# Editing a minibinder against a CATRA-associated small protein

The target was the CATRA-Associated Small Protein domain-containing protein of Saccharothrix sp. NRRL B-16348.

Target sequence: MVTADRIDAELIEDARAVLDDIVSWKLVPPRWDVVAAFLRNLLAALDTDDAEGFRDAVLELELTGPARYTRVGHAEATVTSARDDVLELVGAVVDGLDVDRSLSEDTAEGHD

Starting binder, the first template: MSEEEIKIEKFRRKLKRIKERLDDIYEEVKEEKDEMDEEEIDEILDDLLAKAMSLRFIRKEIKNFNSEELKELIKEAKEKMKEILKLLREQ

Folding the sequences together gives this model.
């Protein structure tokens, strides 16, 4: 297929980058609900090897974050750091990414 | 025109409008981002997010229509969104 339908290493790196960023975001609570929904989409795409869905979820997460990864403008009680349920979802995706990488190394057979 | 062909034409027009709007946003950001405050940037990000969600919806609606043209339009729109995001975060 000319358009790759695989979750390749570059896409995985993009996902890891945004997942790492999420832990430092400050967002209003309704926006954390949006992040959680996109993380569930990301996890589902990983589980079903759905590269298009994975790519969508990474982009959506990237767009949900703050404009700059700084702590200006919104500090007060209107923003919070990630809730526990969001952090659990981040961990689940990270764990899933690590398992897939381990399995891929086994099939690579680069050893002699 | 079949019902499928009517949907394809409807989505083609919507995707082209999205792309045109994204091109406009890109030029605005390129020209004015140093003058934008944080609230203006957040409004742009919210607009991009709404458009990204629309693109996901359209992708799912057309997945069985076997339309490579619409898939390419979606891809182009997403690429433009990434370009805009890069500009906004160069600071």
């Amino acid at each position: 297929m000319v358009t790759a339908d695989r979750i390749d290493a570059e896409l995985i790196e993009d996902a890891r980058a945004v997942l790492d960023d999420i832990v430092s975001w400050k967002l209003v609570p309704p926006r954390w609900d949006v992040v959680a929904a996109f993380l569930r989409n990301l996890l589902a795409a990983l589980d079903t090897d759905d590269a298009e869905g994975f790519r969508d979820a990474v982009l959506e997460l990237e767009l949900t974050g703050p404009a700059r990864y700084t702590r200006v403008g919104h500090a007060e009680a209107t923003v919070t750091s990630a809730r526990d349920d969001v952090l659990e979802l981040v961990g689940a995706v990270v764990d899933g990414l690590d398992v897939d990488r381990s399995l891929s190394e086994d099939t690579a057979e680069g050893h002699d | 025109m079949s019902e499928e062909e009517i949907k394809i034409e409807k989505f083609r027009r919507k995707l082209k409008r999205i792309k045109e709007r994204l091109d406009d946003i890109y030029e605005e950001v390129k020209e004015e981002k140093d003058e934008m405050d944080e609230e203006e940037i957040d409004e742009i990000l919210d607009d991009l997010l709404a458009k990204a969600m629309s693109l996901r919806f359209i992708r799912k609606e057309i997945k069985n229509f076997n339309s490579e043209e619409l898939k390419e339009l979606i891809k182009e729109a997403k690429e433009k969104m990434k370009e805009i995001l890069k500009l906004l975060r160069e600071q």

Every structure and binding outcome here was predicted, and none was measured.

## Helix 2 and the adjoining face of helix 3

Trial 1 engineered L45I and R59I into the template and greatly loosened predicted binding. On binder helix 2, Leu45 had rested against target Ala67, and Arg59 had formed salt bridges with target Glu52 and Asp56. The variant had no reliable pose. Isoleucine cannot pair with acids, a plausible cost, though neither edit was tested alone.

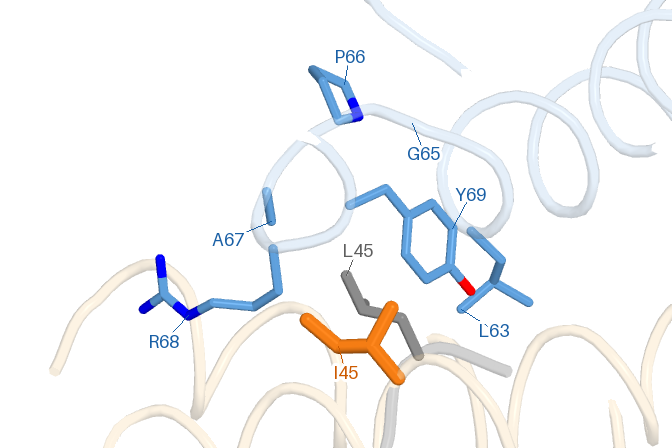
L45I, with the old side chain gray, the new one orange, and target residues including Pro66 and Ala67 blue. In every panel, a dashed line is a polar contact in that particular model; the text follows the consensus of the predictions, so the two can differ.

Trial 2, L49K with K82E, came out as likely far looser than the template. Binder Leu49 had nestled among target Phe38, Glu60 and Leu63, while Lys82 on helix 3 had paired with target Asp14. No dependable complex emerged, perhaps because one edit put charge into a largely greasy patch and the other set acid against acid.

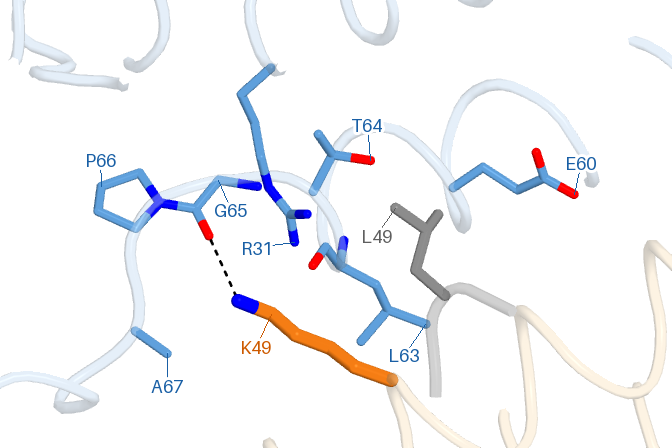
L49K beside target Arg31, Glu60, Leu63 and Thr64.

With L48A and L49A introduced in trial 3, predicted affinity fell sharply. Both binder leucines had covered target Leu63, which the alanines only grazed. New contacts, including a salt bridge from binder Asp42 to target Arg31, apparently could not replace the missing hydrophobic bulk.

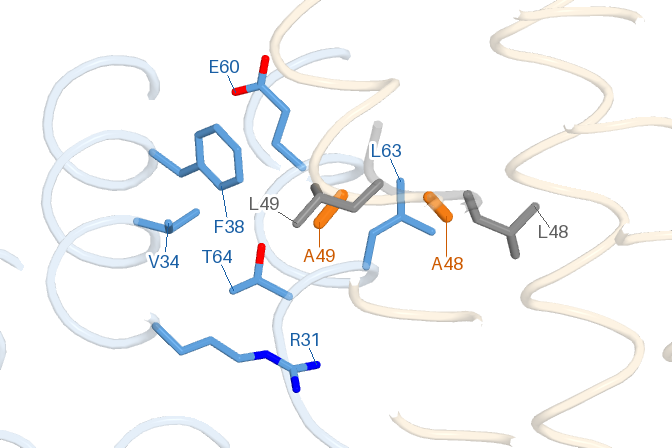
L48A and L49A near target Phe38, Glu60 and Leu63.

Trial 4's edits, E38D and M81W, underperformed the template by a wide computed margin. Binder Glu38 had skimmed the target loop around Arg68, and binder Met81 had brushed target Leu59 and Leu63. The variant could not be placed reliably, so crowding by tryptophan remained a guess.

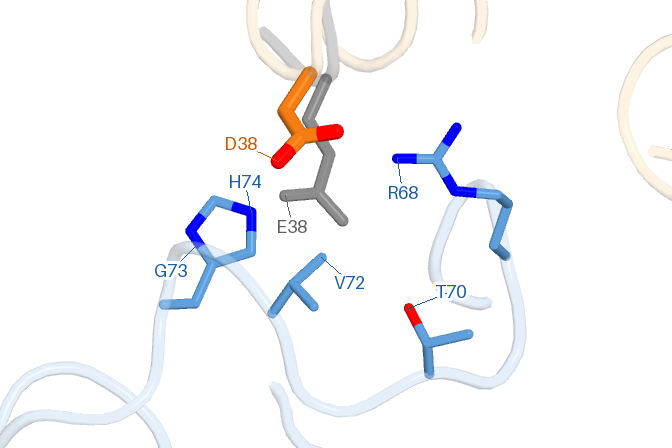
E38D laid onto the template's pose, near target Arg68, Val72 and His74.

Built into the template in trial 5, A52W and K82H greatly weakened modelled binding. Binder Ala52 had sat just within reach of target Glu60 and Leu63. Tryptophan may not have fitted there, and mostly neutral histidine would poorly replace binder Lys82 opposite target Asp14. No trustworthy pose was available to check either idea.

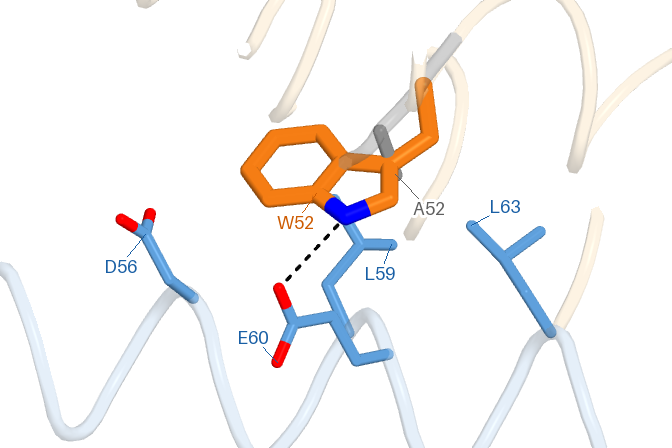
A52W among target Asp56, Leu59, Glu60 and Leu63.

Trial 6, L49F with R56Y, was predicted to bind far more loosely than the template. Binder Arg56 had lain against target Asn41 and formed a salt bridge with target Glu60. The new geometry was uncertain, but tyrosine lacks that charge, and a rigid phenyl ring might not have suited leucine's space.

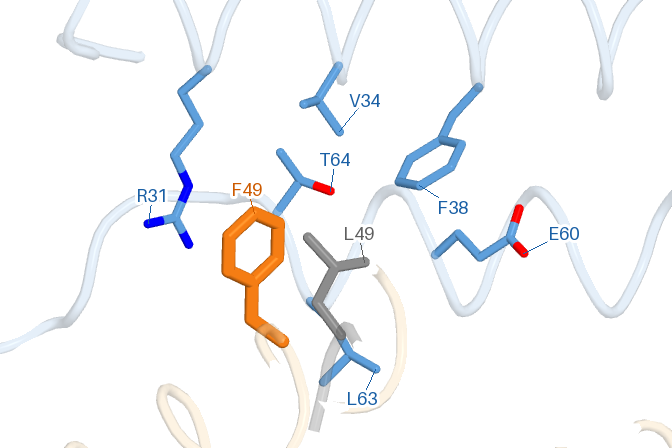
L49F near target Val34, Phe38 and Leu63.

With L48V and L49E in trial 7, expected affinity dropped steeply. No convincing complex formed. Valine probably reached less of target Leu63 than binder Leu48 had, while glutamate would have brought a negative charge next to target Phe38 and Glu60.

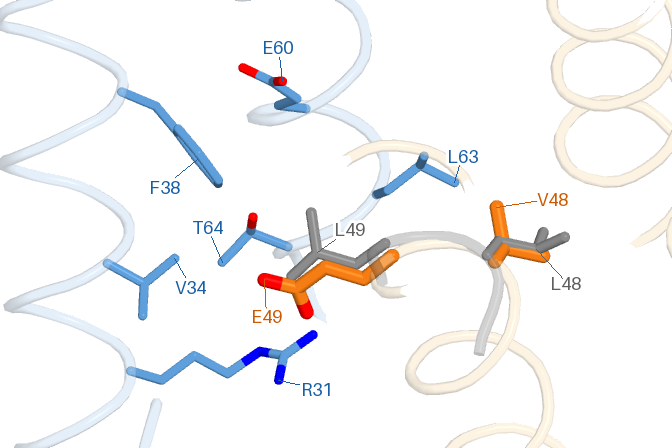
L48V and L49E laid onto the template's pose, beside target Phe38, Glu60 and Leu63.

## The target's acidic helix and the loop beyond

In trial 8, D42S and A52K underperformed the template in the prediction. Binder Ser42 lacked aspartate's hydrogen bond to target His74. Binder Lys52 reached much further than alanine, forming salt bridges with target Asp56 and Glu60, but binder Arg59 lost its own bridge to that aspartate. The lysine may have competed for an acid already engaged.

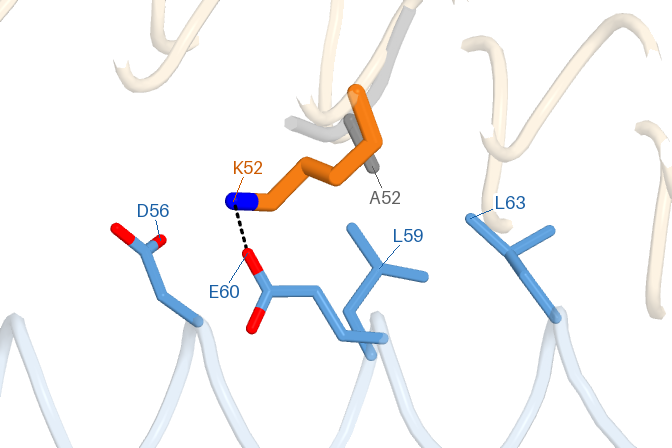
A52K with target Asp56, Leu59, Glu60 and Leu63.

Trial 9 put L49Q and R59K into the template and loosened predicted binding severely. The pose was unresolved. Glutamine would have made binder position 49 polar beside target Phe38, and lysine, although still positive, may have spanned target Glu52 and Asp56 less well than arginine. The starting binder remained the template.

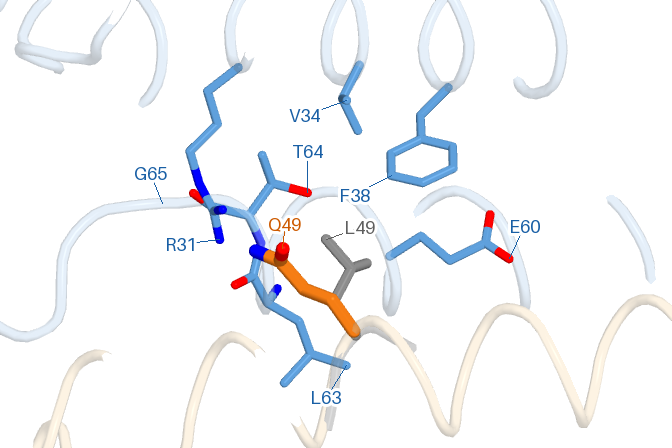
L49Q laid onto the template's pose, near target Phe38, Glu60 and Leu63.

Trial 10, E38I with K78R, came out as likely tighter than the template in the model. Binder Ile38 settled against target Thr70, where glutamate had only skimmed the loop. Binder Arg78 kept lysine's contacts with target Asp56 and Leu59 and added a salt bridge to target Glu52. It also lay against target Arg55, a like charge that the two acids may have offset. Either edit could have supplied the gain, and both entered the template.

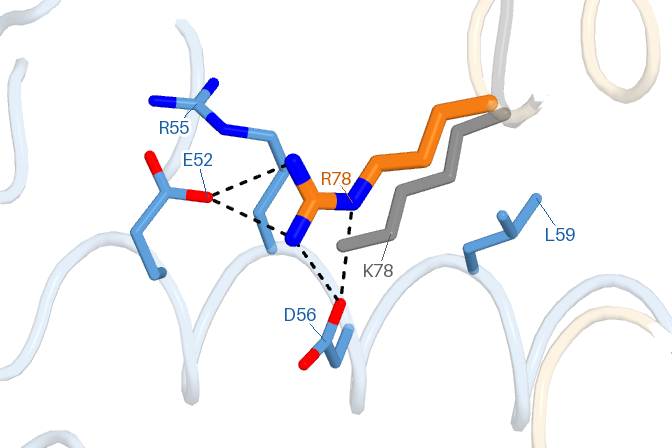
K78R with target Glu52, Arg55, Asp56 and Leu59.

With D34P and Q91N introduced in trial 11, predicted affinity held about steady. Binder position 34, on helix 1, had no lasting target contact either way, and binder Asn91 lost glutamine's faint touch on target Tyr69. Packing against target Ala67 and Arg68 also slipped, at little apparent cost. Neither edit was kept.

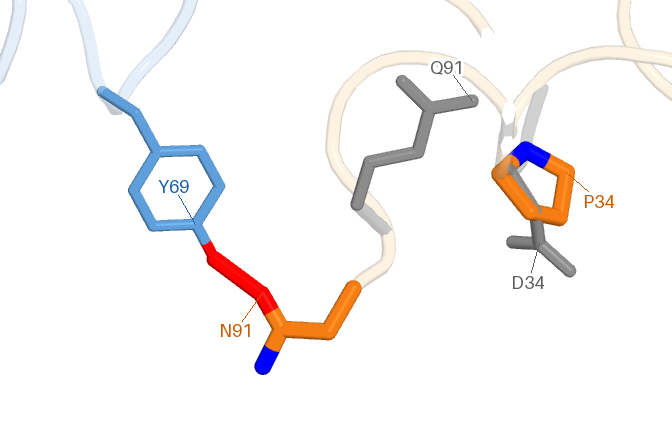
D34P and Q91N, with target Tyr69.

Trial 12's pair, M36P and R56Q, fell far short of the template in computed binding and was dropped. Binder loop position 36 stayed clear of the target. Binder Gln56 only grazed target Asn41 and Glu60, without arginine's salt bridge, and binder Lys82 lost a bridge to target Glu62. The missing charge seemed the likelier cause, although proline could have altered the loop.

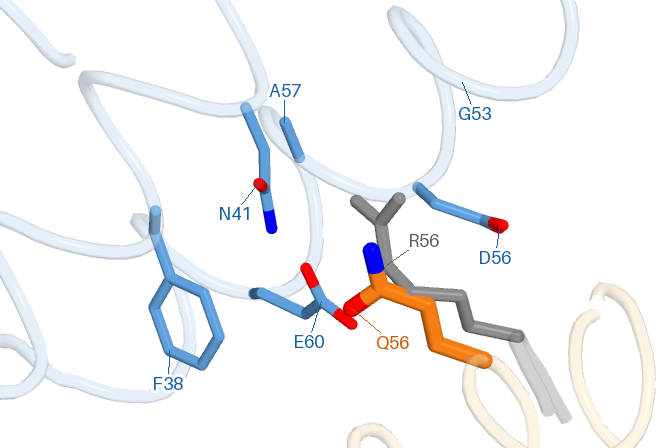
R56Q near target Asn41, Asp56 and Glu60.

## Around target Leu63 and the binder's tail

Engineered into the template in trial 13, L85M and E90A tightened predicted binding. Binder Met85 lay against target Glu62 and Leu63 as leucine had, and binder position 90 made no steady contact before or after. Elsewhere, hydrogen bonds to the target backbone appeared, from binder Asp42 to Ala67 and from binder Arg89 to Gly65 and Pro66, while binder Ile41 left target Tyr69. Flexible methionine may have let the loop seat differently. Both edits were carried forward.

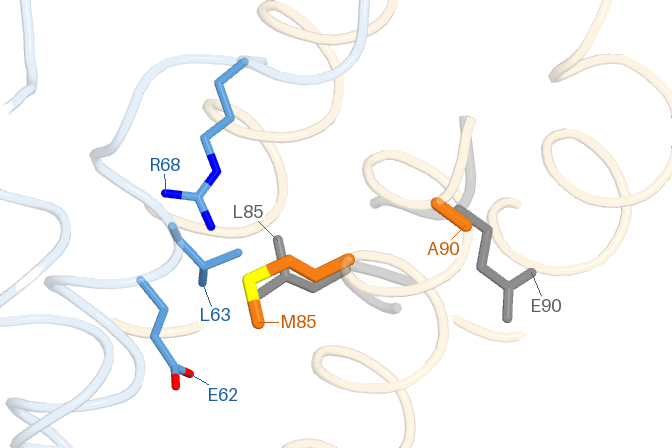
L85M and E90A, with target Glu62, Leu63 and Arg68.

Trial 14, M81I with I84T, was predicted to bind more tightly than that template. On helix 3, binder Ile81 pressed against target Leu59 and Leu63, which methionine had merely brushed, while position 84 stayed off the interface. Binder Met53 and Arg56 gained packing against target Glu60, and the arginine left target Asn41. A compact, branched side chain plausibly fitted position 81 better than methionine or the earlier tryptophan, though it was not tested alone. The pair joined the template.

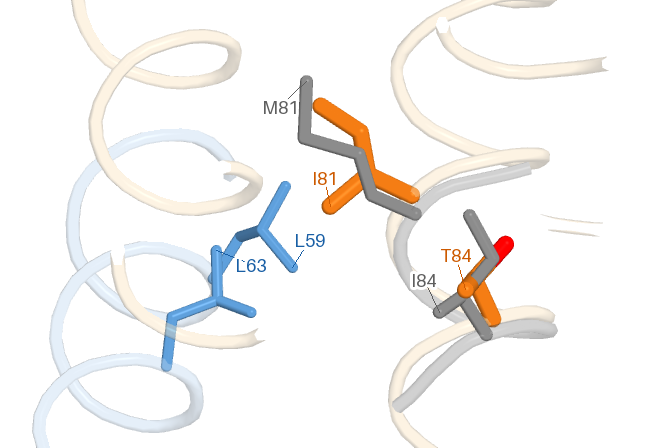
M81I and I84T, with target Leu59 and Leu63.

With L49P and M53L in trial 15, modelled affinity fell a long way. Binder Leu49 and Met53 had both leaned on target Phe38 and Glu60, and the variant found no credible pose. Proline probably disturbed helix 2 as well as removing leucine's packing.

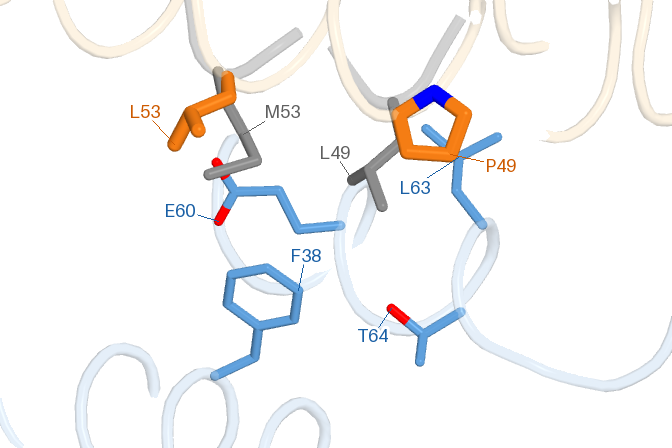
L49P and M53L near target Phe38, Glu60 and Leu63.

Trial 16's edits, E61A and Q91N, roughly matched the template in the prediction and were not kept. Binder position 61 had no steady target contact. Binder Asn91 gave up glutamine's packing against target Tyr69 and only brushed target Arg68, again suggesting that this terminal residue mattered little.

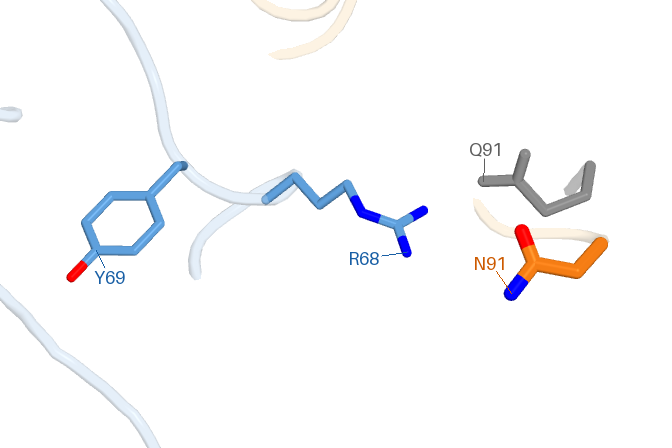
Q91N beside target Arg68 and Tyr69.

Trial 17 placed L49I and R56E in the template and greatly loosened predicted binding. No reliable complex resulted. Glutamate at binder position 56 would have faced target Asp56 and Glu60, likely turning arginine's attraction into repulsion, so the effect of the milder isoleucine edit could not be separated.

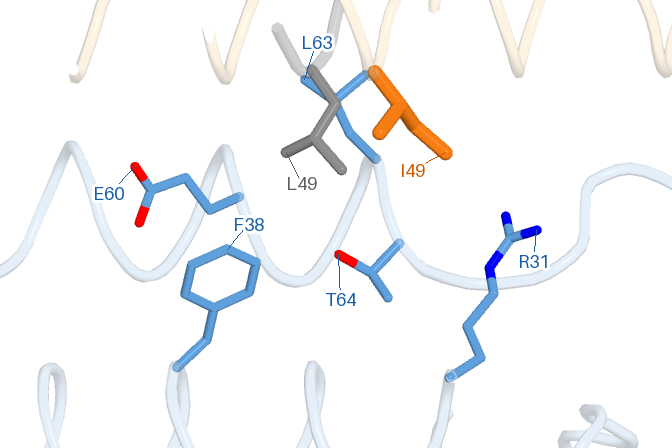
L49I near target Phe38, Glu60 and Leu63.

## The whole interface

The best design came from trial 14 and carried E38I, K78R, M81I, I84T, L85M and E90A. It was predicted to bind far better than the start, with a confidently modelled interface.

Final sequence: MSEEEIKIEKFRRKLKRIKERLDDIYEEVKEEKDEMDIEEIDEILDDLLAKAMSLRFIRKEIKNFNSEELKELIKEAREKIKETMKLLRAQ

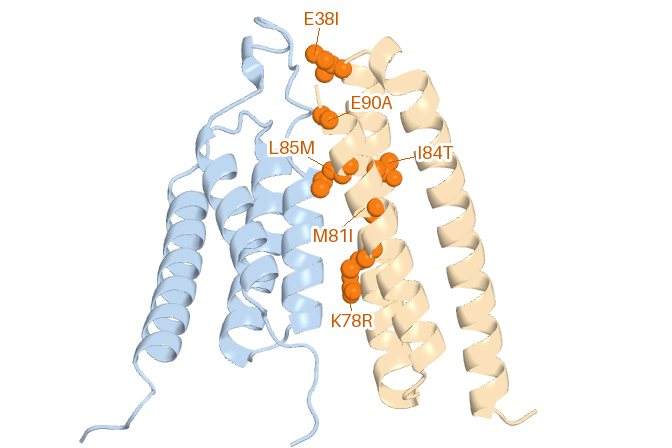
The final complex, with the target pale blue, the binder pale orange and side chains that differ from the start as orange spheres.

The predictions favored a hydrophobic centre over target Phe38, Leu59 and Leu63, supplied by binder Leu48, Leu49, Met53, Ile81 and Met85. Every variant replacing Leu49 fared far worse, although each carried a second edit. Around that centre they favored long, positive side chains: binder Arg56 for target Glu60, binder Arg59 and Arg78 near target Glu52 and Asp56, and binder Lys82 for target Asp14 and Glu62. Binder Asp46 offered the opposite charge to target Arg31.

Along the target loop from Gly65 to Thr70, the favored design used nonpolar packing from binder Ile38, Ile41 and Leu45, with binder Asp42 and Arg89 hydrogen-bonding to the backbone. As far as paired edits could show, the predictions argued against shrinking the central leucines or making position 49 polar, placing proline within helix 2, adding a large side chain at 52 or tryptophan at 81, and removing or reversing the positive charges that faced the target's acids.